A nanobody against a Lactiplantibacillus DUF2922 protein

A loop phenylalanine, flanked by leucine and valine, marks the site where a nanobody is modelled on this DUF2922 domain-containing protein from Lactiplantibacillus. Beside it lie a helical face and a stretch of strands, both bearing leucines. Every structure and effect described here comes from computational prediction, and none from measurement.

The target sequence is: MKTLDLSFKTSTNKVHHLKLHYANDNLSKDVVSKAMADLAATKLFVKDGENLVAEPLAAKYVETIETPIVTAPKA

The starting nanobody is: EVQLVESGGGLVQAGESLRLSCAASGSIFIVLAAGWYRQPPGKQREGVAAILADGTTSYAESVKGRFAISKANAKNTVYLQMNSLRPEDTAVYYCKVHDIGSPYWGQGTQVTVSS

Computed backbone of the complex, before any changes:
Amino acid sequence: MKTLDLSFKTSTNKVHHLKLHYANDNLSKDVVSKAMADLAATKLFVKDGENLVAEPLAAKYVETIETPIVTAPKA
Amino acid sequence: EVQLVESGGGLVQAGESLRLSCAASGSIFIVLAAGWYRQPPGKQREGVAAILADGTTSYAESVKGRFAISKANAKNTVYLQMNSLRPEDTAVYYCKVHDIGSPYWGQGTQVTVSS
């Protein structure tokens, strides 16, 4: 299963990652970019004086592949 | 087409509680965030509470400690628990959902708090 990882620069120059479970990878650049921009235009996502989604940085699909080498017997 | 339906509004006495629900009908894809806004009579719409997909919540100072936002992802529903209501909480309450495909607004539900 792939995750969609959206990263934003916060108002204190940190990076906030918003990770979403997502089953396919057919989202267009324009769709994702607009969604991130719409979110950044909202100023309600402020925690402790810090806007967590102040500026869109990147969007990527992330997939973790595990290849077992050894599996312990069941209890 | 996606529609957001707010429910749970109404007329209550000061000090009472209400729970607002915002349920999506139709195909919601990936929700990035959701929030509740309100428009008091004769005033501009203002933000009340928000929740990001990772569960991070944010509140307007005027409602901190009294209101709680939550979500039930399996039901595509966002909730606003409003406790210790005051007459100044009287407003039309709107939900907004930031779906990856498009943001959506609800049509609003009236909350009236009498003294």
């Amino acid at each position: 299963m792939k995750t969609l990882d959206l990263s934003f620069k916060t108002s204190t120059n940190k990076v906030h990652h918003l990770k979403l479970h997502y089953a396919n990878d057919n989202l267009s650049k324009d769709v994702v970019s607009k969604a991130m921009a719409d979110l950044a235009a909202t100023k309600l996502f402020v925690k402790d004086g810090e806007n967590l989604v102040a500026e869109p940085l990147a969007a990527k699909y992330v997939e973790t592949i595990e290849t077992p080498i050894v599996t312990a017997p069941k209890a | 087409e996606v529609q957001l339906v707010e429910s749970g509004g109404g007329l209550v006495q000061a000090g009472e509680s209400l729970r607002l629900s915002c349920a999506a009908s139709g195909s919601i894809f990936i929700v990035l965030a959701a929030g509740w806004y309100r428009q008091p009579p004769g005033k501009q719409r203002e933000g009340v509470a928000a929740i990001l997909a990772d569960g991070t919540t944010s509140y307007a100072e005027s409602v901190k400690g009294r209101f709680a936002i939550s979500k039930a992802n399996a039901k595509n529903t966002v909730y606003l628990q409003m406790n210790s209501l005051r007459p100044e909480d009287t407003a039309v309450y709107y939900c907004k959902v930031h779906d990856i495909g498009s943001p959506y607004w609800g049509q609003g539900t009236q909350v009236t708090v009498s003294s």

Numbering runs sequentially along each chain, not by an antibody scheme. Initially, the nanobody's CDR1 reaches target L6, L20, Y22, L27 and L39, CDR2 spans target H16, L18 and the F45 loop, and CDR3 lies along the helix. Each step makes several substitutions in the incumbent, the best nanobody so far, so individual effects can only be inferred.

The first step changes I to L at position 30 in CDR1, S to V at 58 in CDR2, and H to F at 98 in CDR3. I30 rests against target L20 and Y22, S58 hydrogen-bonds to the backbone of target L44 and V46, and H98 meets target L39. Predicted binding is judged better than the starting design's, and the variant becomes the incumbent. L30 keeps the same partners, V58 trades hydrogen bonding for contact along target F45, V46 and K47, and F98 spans target L39, T42 and F45. In the framework, Y37 gains a hydrogen bond to target T42, and K64 a salt bridge to target D48. Fuller nonpolar coverage around F45 plausibly helps.

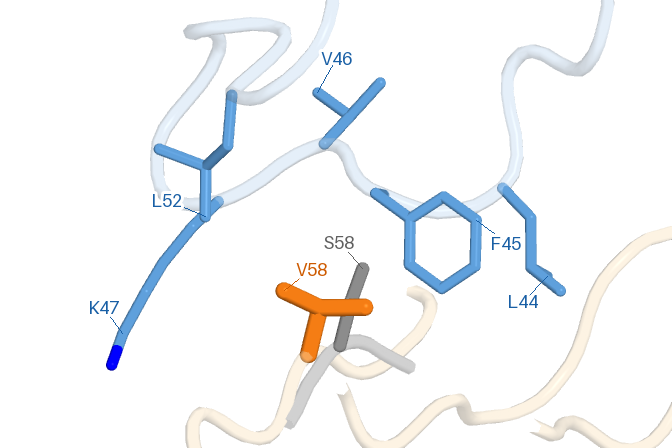
S to V at position 58 beside target L44, F45, V46 and K47, with the old side chain gray, the new one orange and target residues blue. These views use one predicted model apiece and draw its polar contacts as dashes; the description keeps to bonds found in a majority of the models.

Next come G to A at position 35, A to L at 53, and I to V at 100. G35 grazes target L44, A53 grazes target L18 and L20, and I100 lies against helical V32 and A35 of the target. Placed in the incumbent, these shift predicted binding unfavorably and are dropped. L53 gains contact with target L18, K19 and L20, but V100 exchanges target V32 for L27, and both new framework interactions disappear. The larger residue at 53 may nudge the nanobody out of register.

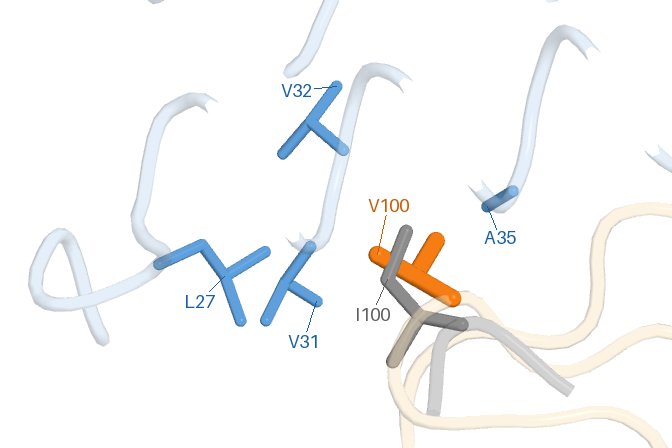
I to V at position 100, with target L27, V31, V32 and A35.

The third step makes L to G at position 30, I to L at 51, and D to N at 54. L30 contacts target L20 and Y22, I51 skims target F45, and D54 hydrogen-bonds to target H16. With these applied, modelled binding should weaken, so the incumbent stays. N54 keeps that bond and adds one to the target's H17 backbone, but L51 loses touch and G30 hardly reaches its partners. Stripping the side chain from 30 probably costs more than the added bond returns.

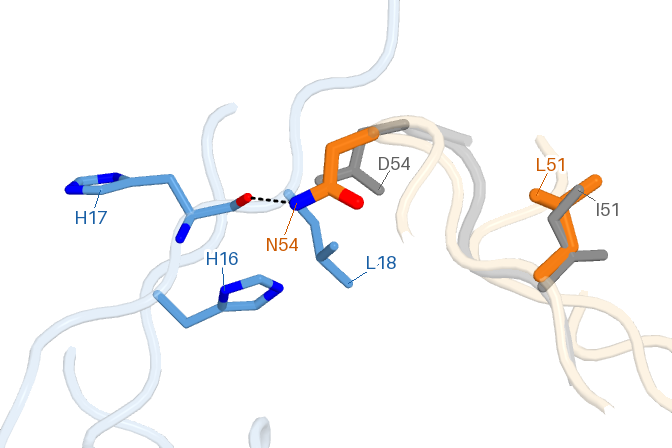
D to N at position 54 and I to L at 51, with target H16, H17 and L18.

The fourth step combines L to N at position 32 in CDR1, F to V at 98, and I to V at 100. L32 sits among target L6, L20, A35 and L39, while F98 and I100 cover the adjoining helix. The substitutions sharply reduce predicted affinity and are discarded. No reliable pose emerges, so new contacts cannot be read. An amide in a hydrocarbon pocket, with two shortened neighbors, is a plausible cause.

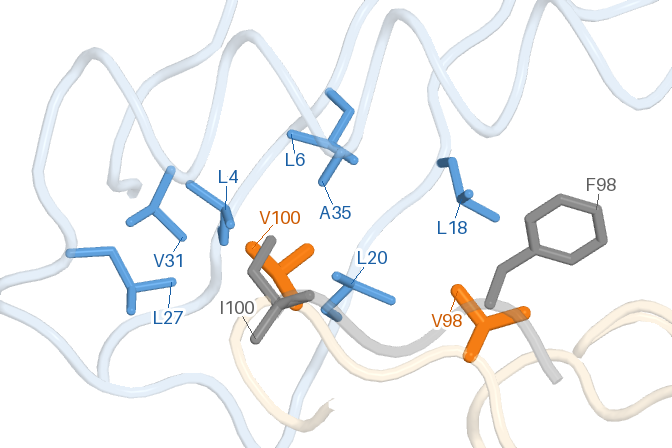
I to V at position 100 and F to V at 98, with target L6, L20, L27, V31 and A35.

The fifth step takes L back to I at position 30, with D to S at 54 and T to F at 56. L30 lies against target L20 and Y22, D54 engages target H16 and L18, and T56 brushes target H16, K47 and L52. Against the incumbent, computed binding is judged worse, and nothing is kept. I30 retains its partners and F56 settles on target K47 and L52, but S54 loses target L18 and the framework's polar links to T42 and D48 go. The bulky ring may displace the loop.

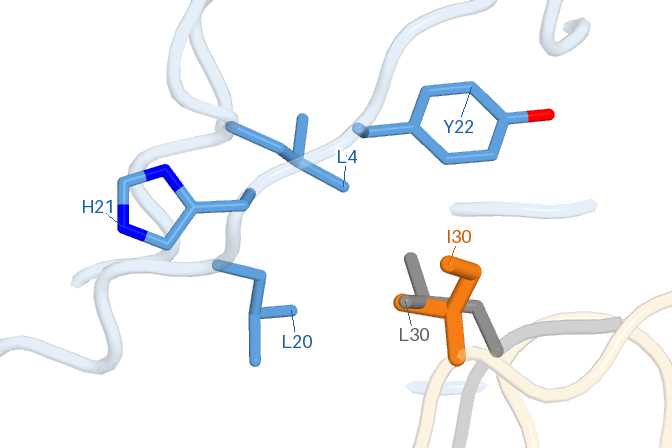
L to I at position 30, with target L4, L20, H21 and Y22.

The sixth step brings A to P at position 33, A to L at 50, and D to E at 99. Both alanines touch target F45, A50 also meets target L44, and D99 has no lasting contact. Together they shift predicted binding very unfavorably and are rejected. The model cannot place this variant with confidence. The alanines may leave just enough room for F45, and proline could also distort CDR1.

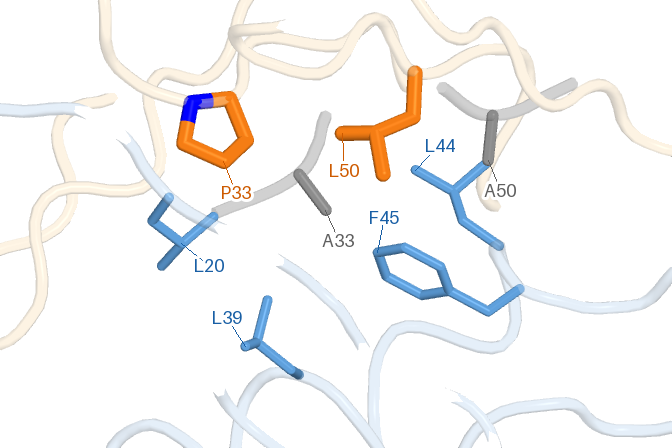
A to L at position 50 and A to P at 33, with target L20, L39, L44 and F45.

The seventh step tries L to I at position 52, D to E at 99, and P to L at 103. The nanobody's L52 contacts target H16 and F45, D99 has no steady partner, and P103 leans on target D38. Once these are applied, modelled binding should weaken greatly, and the incumbent stands. I52 adds target L18, E99 stays clear, L103 keeps target D38, and I100 loses target V32. These contacts do not explain so large a drop, though CDR3 may depend on proline for its shape.

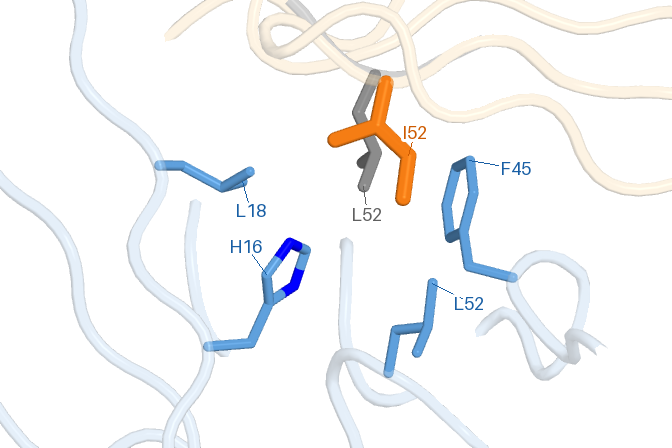
L to I at position 52, with target H16, L18, F45 and L52.

The eighth step introduces L to Y at position 32, A to L at 33, and I to W at 100. L32 occupies the target's leucine-lined pocket, A33 touches target F45, and I100 meets target V32 and A35. These substitutions greatly reduce expected affinity and are set aside. No dependable pose is found. Enlarging all three side chains probably overfills an already close interface.

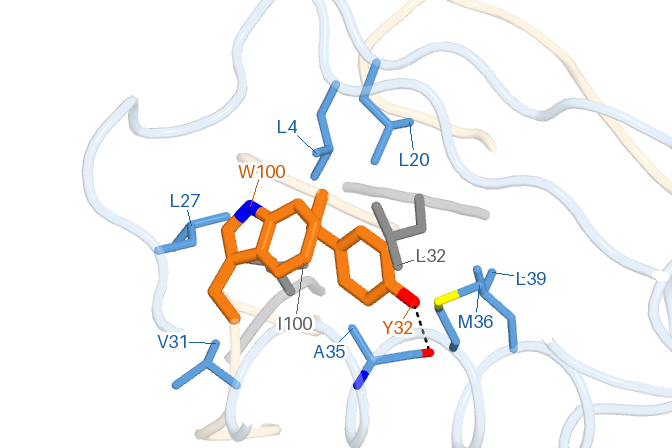
I to W at position 100 and L to Y at 32, with target L20, L27, A35, M36 and L39.

The ninth step makes A to V at position 34, V to T at 58, and S to G at 102. Only V58 has steady contacts, along target F45, V46 and K47. Compared with the incumbent, predicted binding is judged better, and all three carry forward. T58 keeps those partners and hydrogen-bonds to the target's L44 backbone, while V34 and G102 remain out of contact. Threonine seems to unite valine's shape with serine's hydroxyl, although the other two could help indirectly.

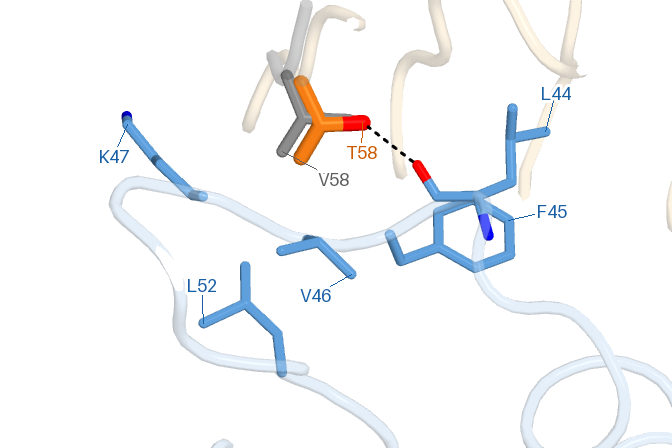
V to T at position 58, with target L44, F45, V46 and K47.

The tenth step changes V to R at position 31, F to S at 98, and D to T at 99. V31 skims target L20, D99 skims target A35, and F98 now covers target D38, L39, T42 and F45. In the incumbent, these shift computed binding unfavorably and are not retained. R31 and T99 remain marginal, S98 only grazes target L39, and Y37 loses its bond to target T42. Vacating the ring's space is the likeliest cost.

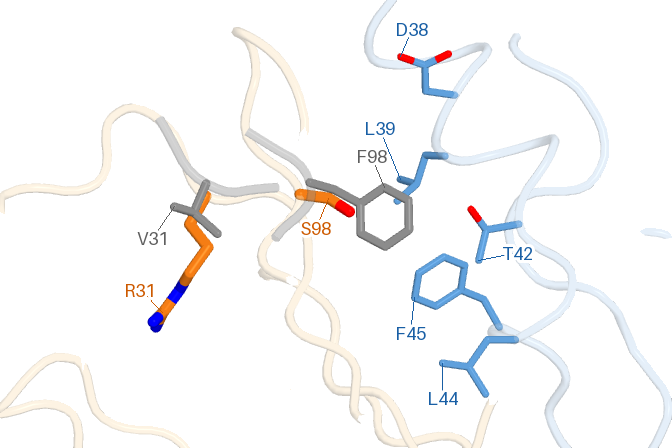
F to S at position 98 and V to R at 31, with target D38, L39, T42, L44 and F45.

The eleventh step brings T to I at position 56, T to L at 57, and G to L at 101. Both threonines brush target K47, T56 also lies near target H16 and L52, and G101 has no steady partner. With these applied, modelled binding should strengthen, and the variant takes over as incumbent. I56 rests on target L52 and F98 extends to target L44, while L57 and L101 make only glancing contact and target L27 loses contacts. Isoleucine may add nonpolar contact at 56 without the bulk of the earlier phenylalanine.

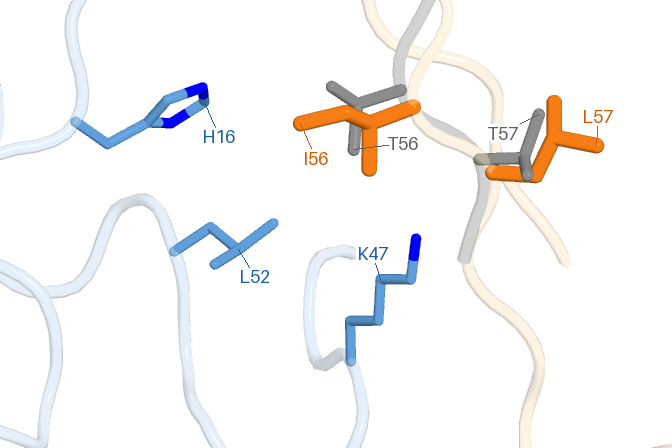
T to I at position 56 and T to L at 57, with target H16, K47 and L52.

The twelfth step combines L to W at position 30, L to I at 32, and G to I at 35. L30 contacts target L20 and Y22, L32 fills its pocket, and G35 grazes target L44. The substitutions steeply reduce predicted affinity and are abandoned. W30 spreads toward target L4, N24 and L27, and I35 reaches target L44 and F45. But I32 loses target L20 and A35, A50 loses target L44, and the Y37 hydrogen bond breaks. The added bulk seems to unseat the central contacts.

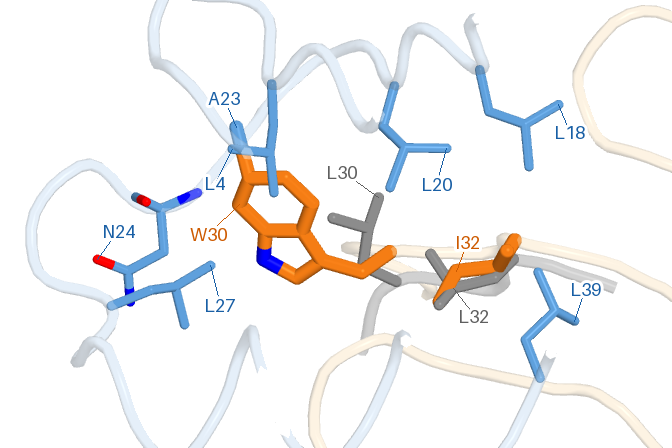
L to W at position 30 and L to I at 32, with target L4, L20, N24, L27 and L39.

The thirteenth step tries G to N at position 35, D to G at 54, and F to L at 98. G35 lies near target L44, D54 holds target H16 and L18, and F98 bridges the target's helix and F45 loop. Beside the incumbent, computed binding is judged far worse, and the variant is dropped. N35 meets target L44, but G54 loses its partners and L98 keeps only target D38 and L39. Loosening two separate parts of the interface probably explains the fall.

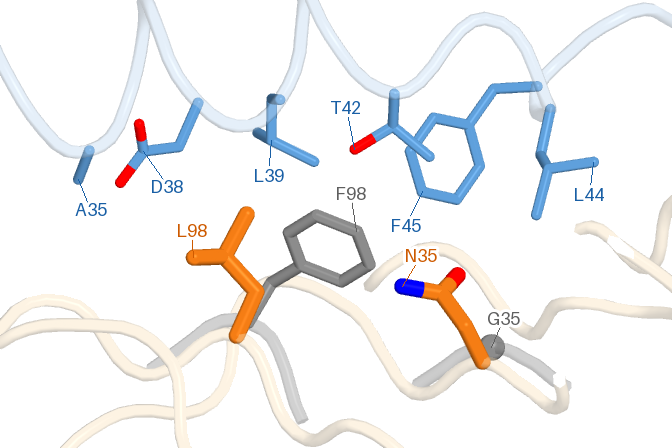
F to L at position 98 and G to N at 35, with target D38, L39, T42, L44 and F45.

The fourteenth step makes L to D at position 32, I to R at 56, and L to A at 101. L32 sits among the target's leucines, I56 touches target L52, and L101 skims target V31. Introduced into the incumbent, they shift predicted binding very unfavorably and are discarded. The pose is too uncertain to interpret. Burying a carboxylate among leucines would be costly, making D32 the chief suspect.

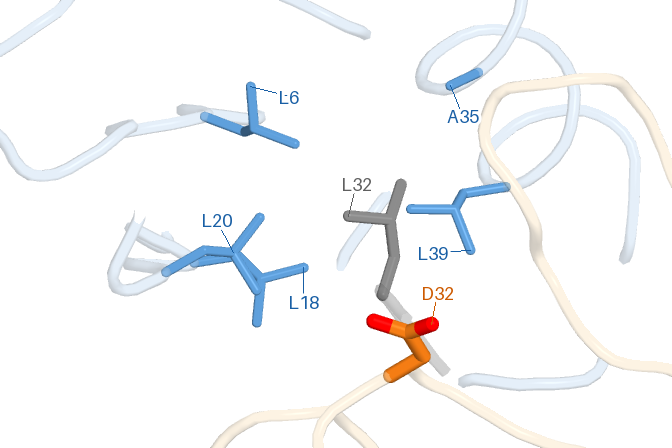
L to D at position 32, laid onto the incumbent's pose, with target L6, L18, L20, A35 and L39.

The fifteenth step introduces L to V at position 30, Y to H at 59, and F to I at 98. L30 meets target L20 and Y22, Y59 brushes target V46, and F98 stretches from target D38 to F45. With these in place, modelled binding should weaken markedly, so the incumbent remains. V30 keeps its partners, H59 loses touch, and I98 falls short of target T42, L44 and F45. Hydrophobicity at 98 appears insufficient without the ring's reach.

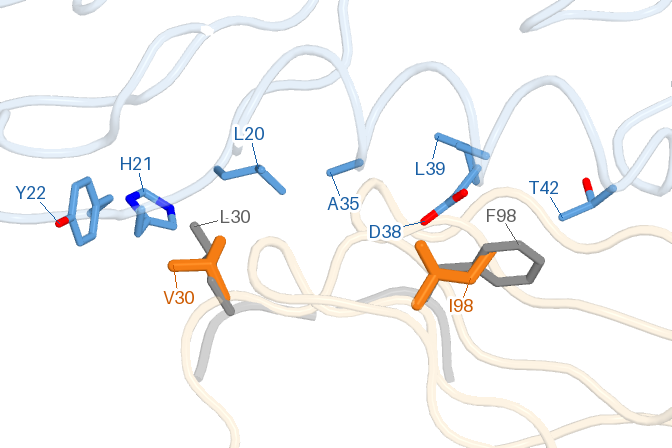
F to I at position 98 and L to V at 30, with target L20, Y22, D38, L39 and T42.

The sixteenth step changes L to D at position 57, F to M at 98, and I to V at 100. L57 grazes target K47, F98 links the target's helix and loop, and I100 contacts target V32 and A35. These substitutions reduce predicted affinity and are not kept. D57 gains a salt bridge and a backbone hydrogen bond to target K47, but M98 retains only target L39 and F45, and V100 moves to target L27. A peripheral ion pair apparently cannot repay the lost packing.

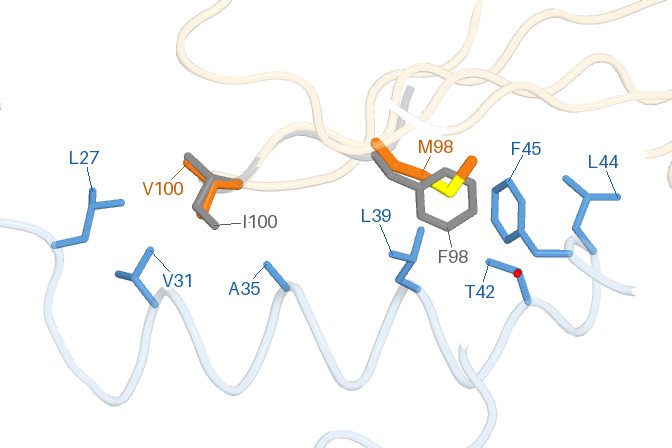
F to M at position 98 and I to V at 100, with target L27, A35, L39, T42 and F45.

The best design is therefore the incumbent from step eleven, carrying L30, V34, I56, L57, T58, F98, L101 and G102. Its interface is modelled with confidence, and its predicted binding is far better than the start's.

The final sequence is: EVQLVESGGGLVQAGESLRLSCAASGSIFLVLAVGWYRQPPGKQREGVAAILADGILTYAESVKGRFAISKANAKNTVYLQMNSLRPEDTAVYYCKVFDILGPYWGQGTQVTVSS

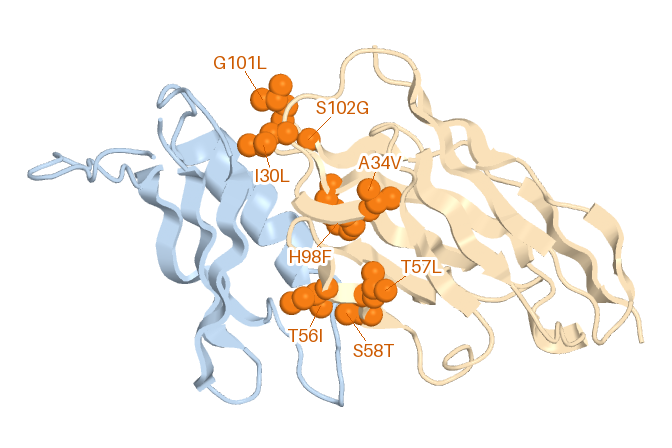
The final complex, with the target pale blue, the nanobody pale orange and the side chains that differ from the start as orange spheres.

For this target, the predictions favor closely fitted nonpolar side chains. They favor leucine at nanobody position 32, in the pocket of target L6, L20, A35 and L39, and phenylalanine at 98, bridging the helix and F45 loop. Every variant replacing either fares worse, though always alongside other substitutions. Medium aliphatic residues suit position 30 against target L20 and Y22, 52 against F45, 56 against L52, and 100 against V32 and A35.

Small residues appear preferable at 33, 35 and 50, next to target L44 and F45. The favored polar contacts are T58 to the target's L44 backbone, Y37 to target T42, and D54 to target H16. The predictions argue against polarity or charge at 32, shrinking 98, crowding the F45 loop, and gaining peripheral bonds at the expense of central packing.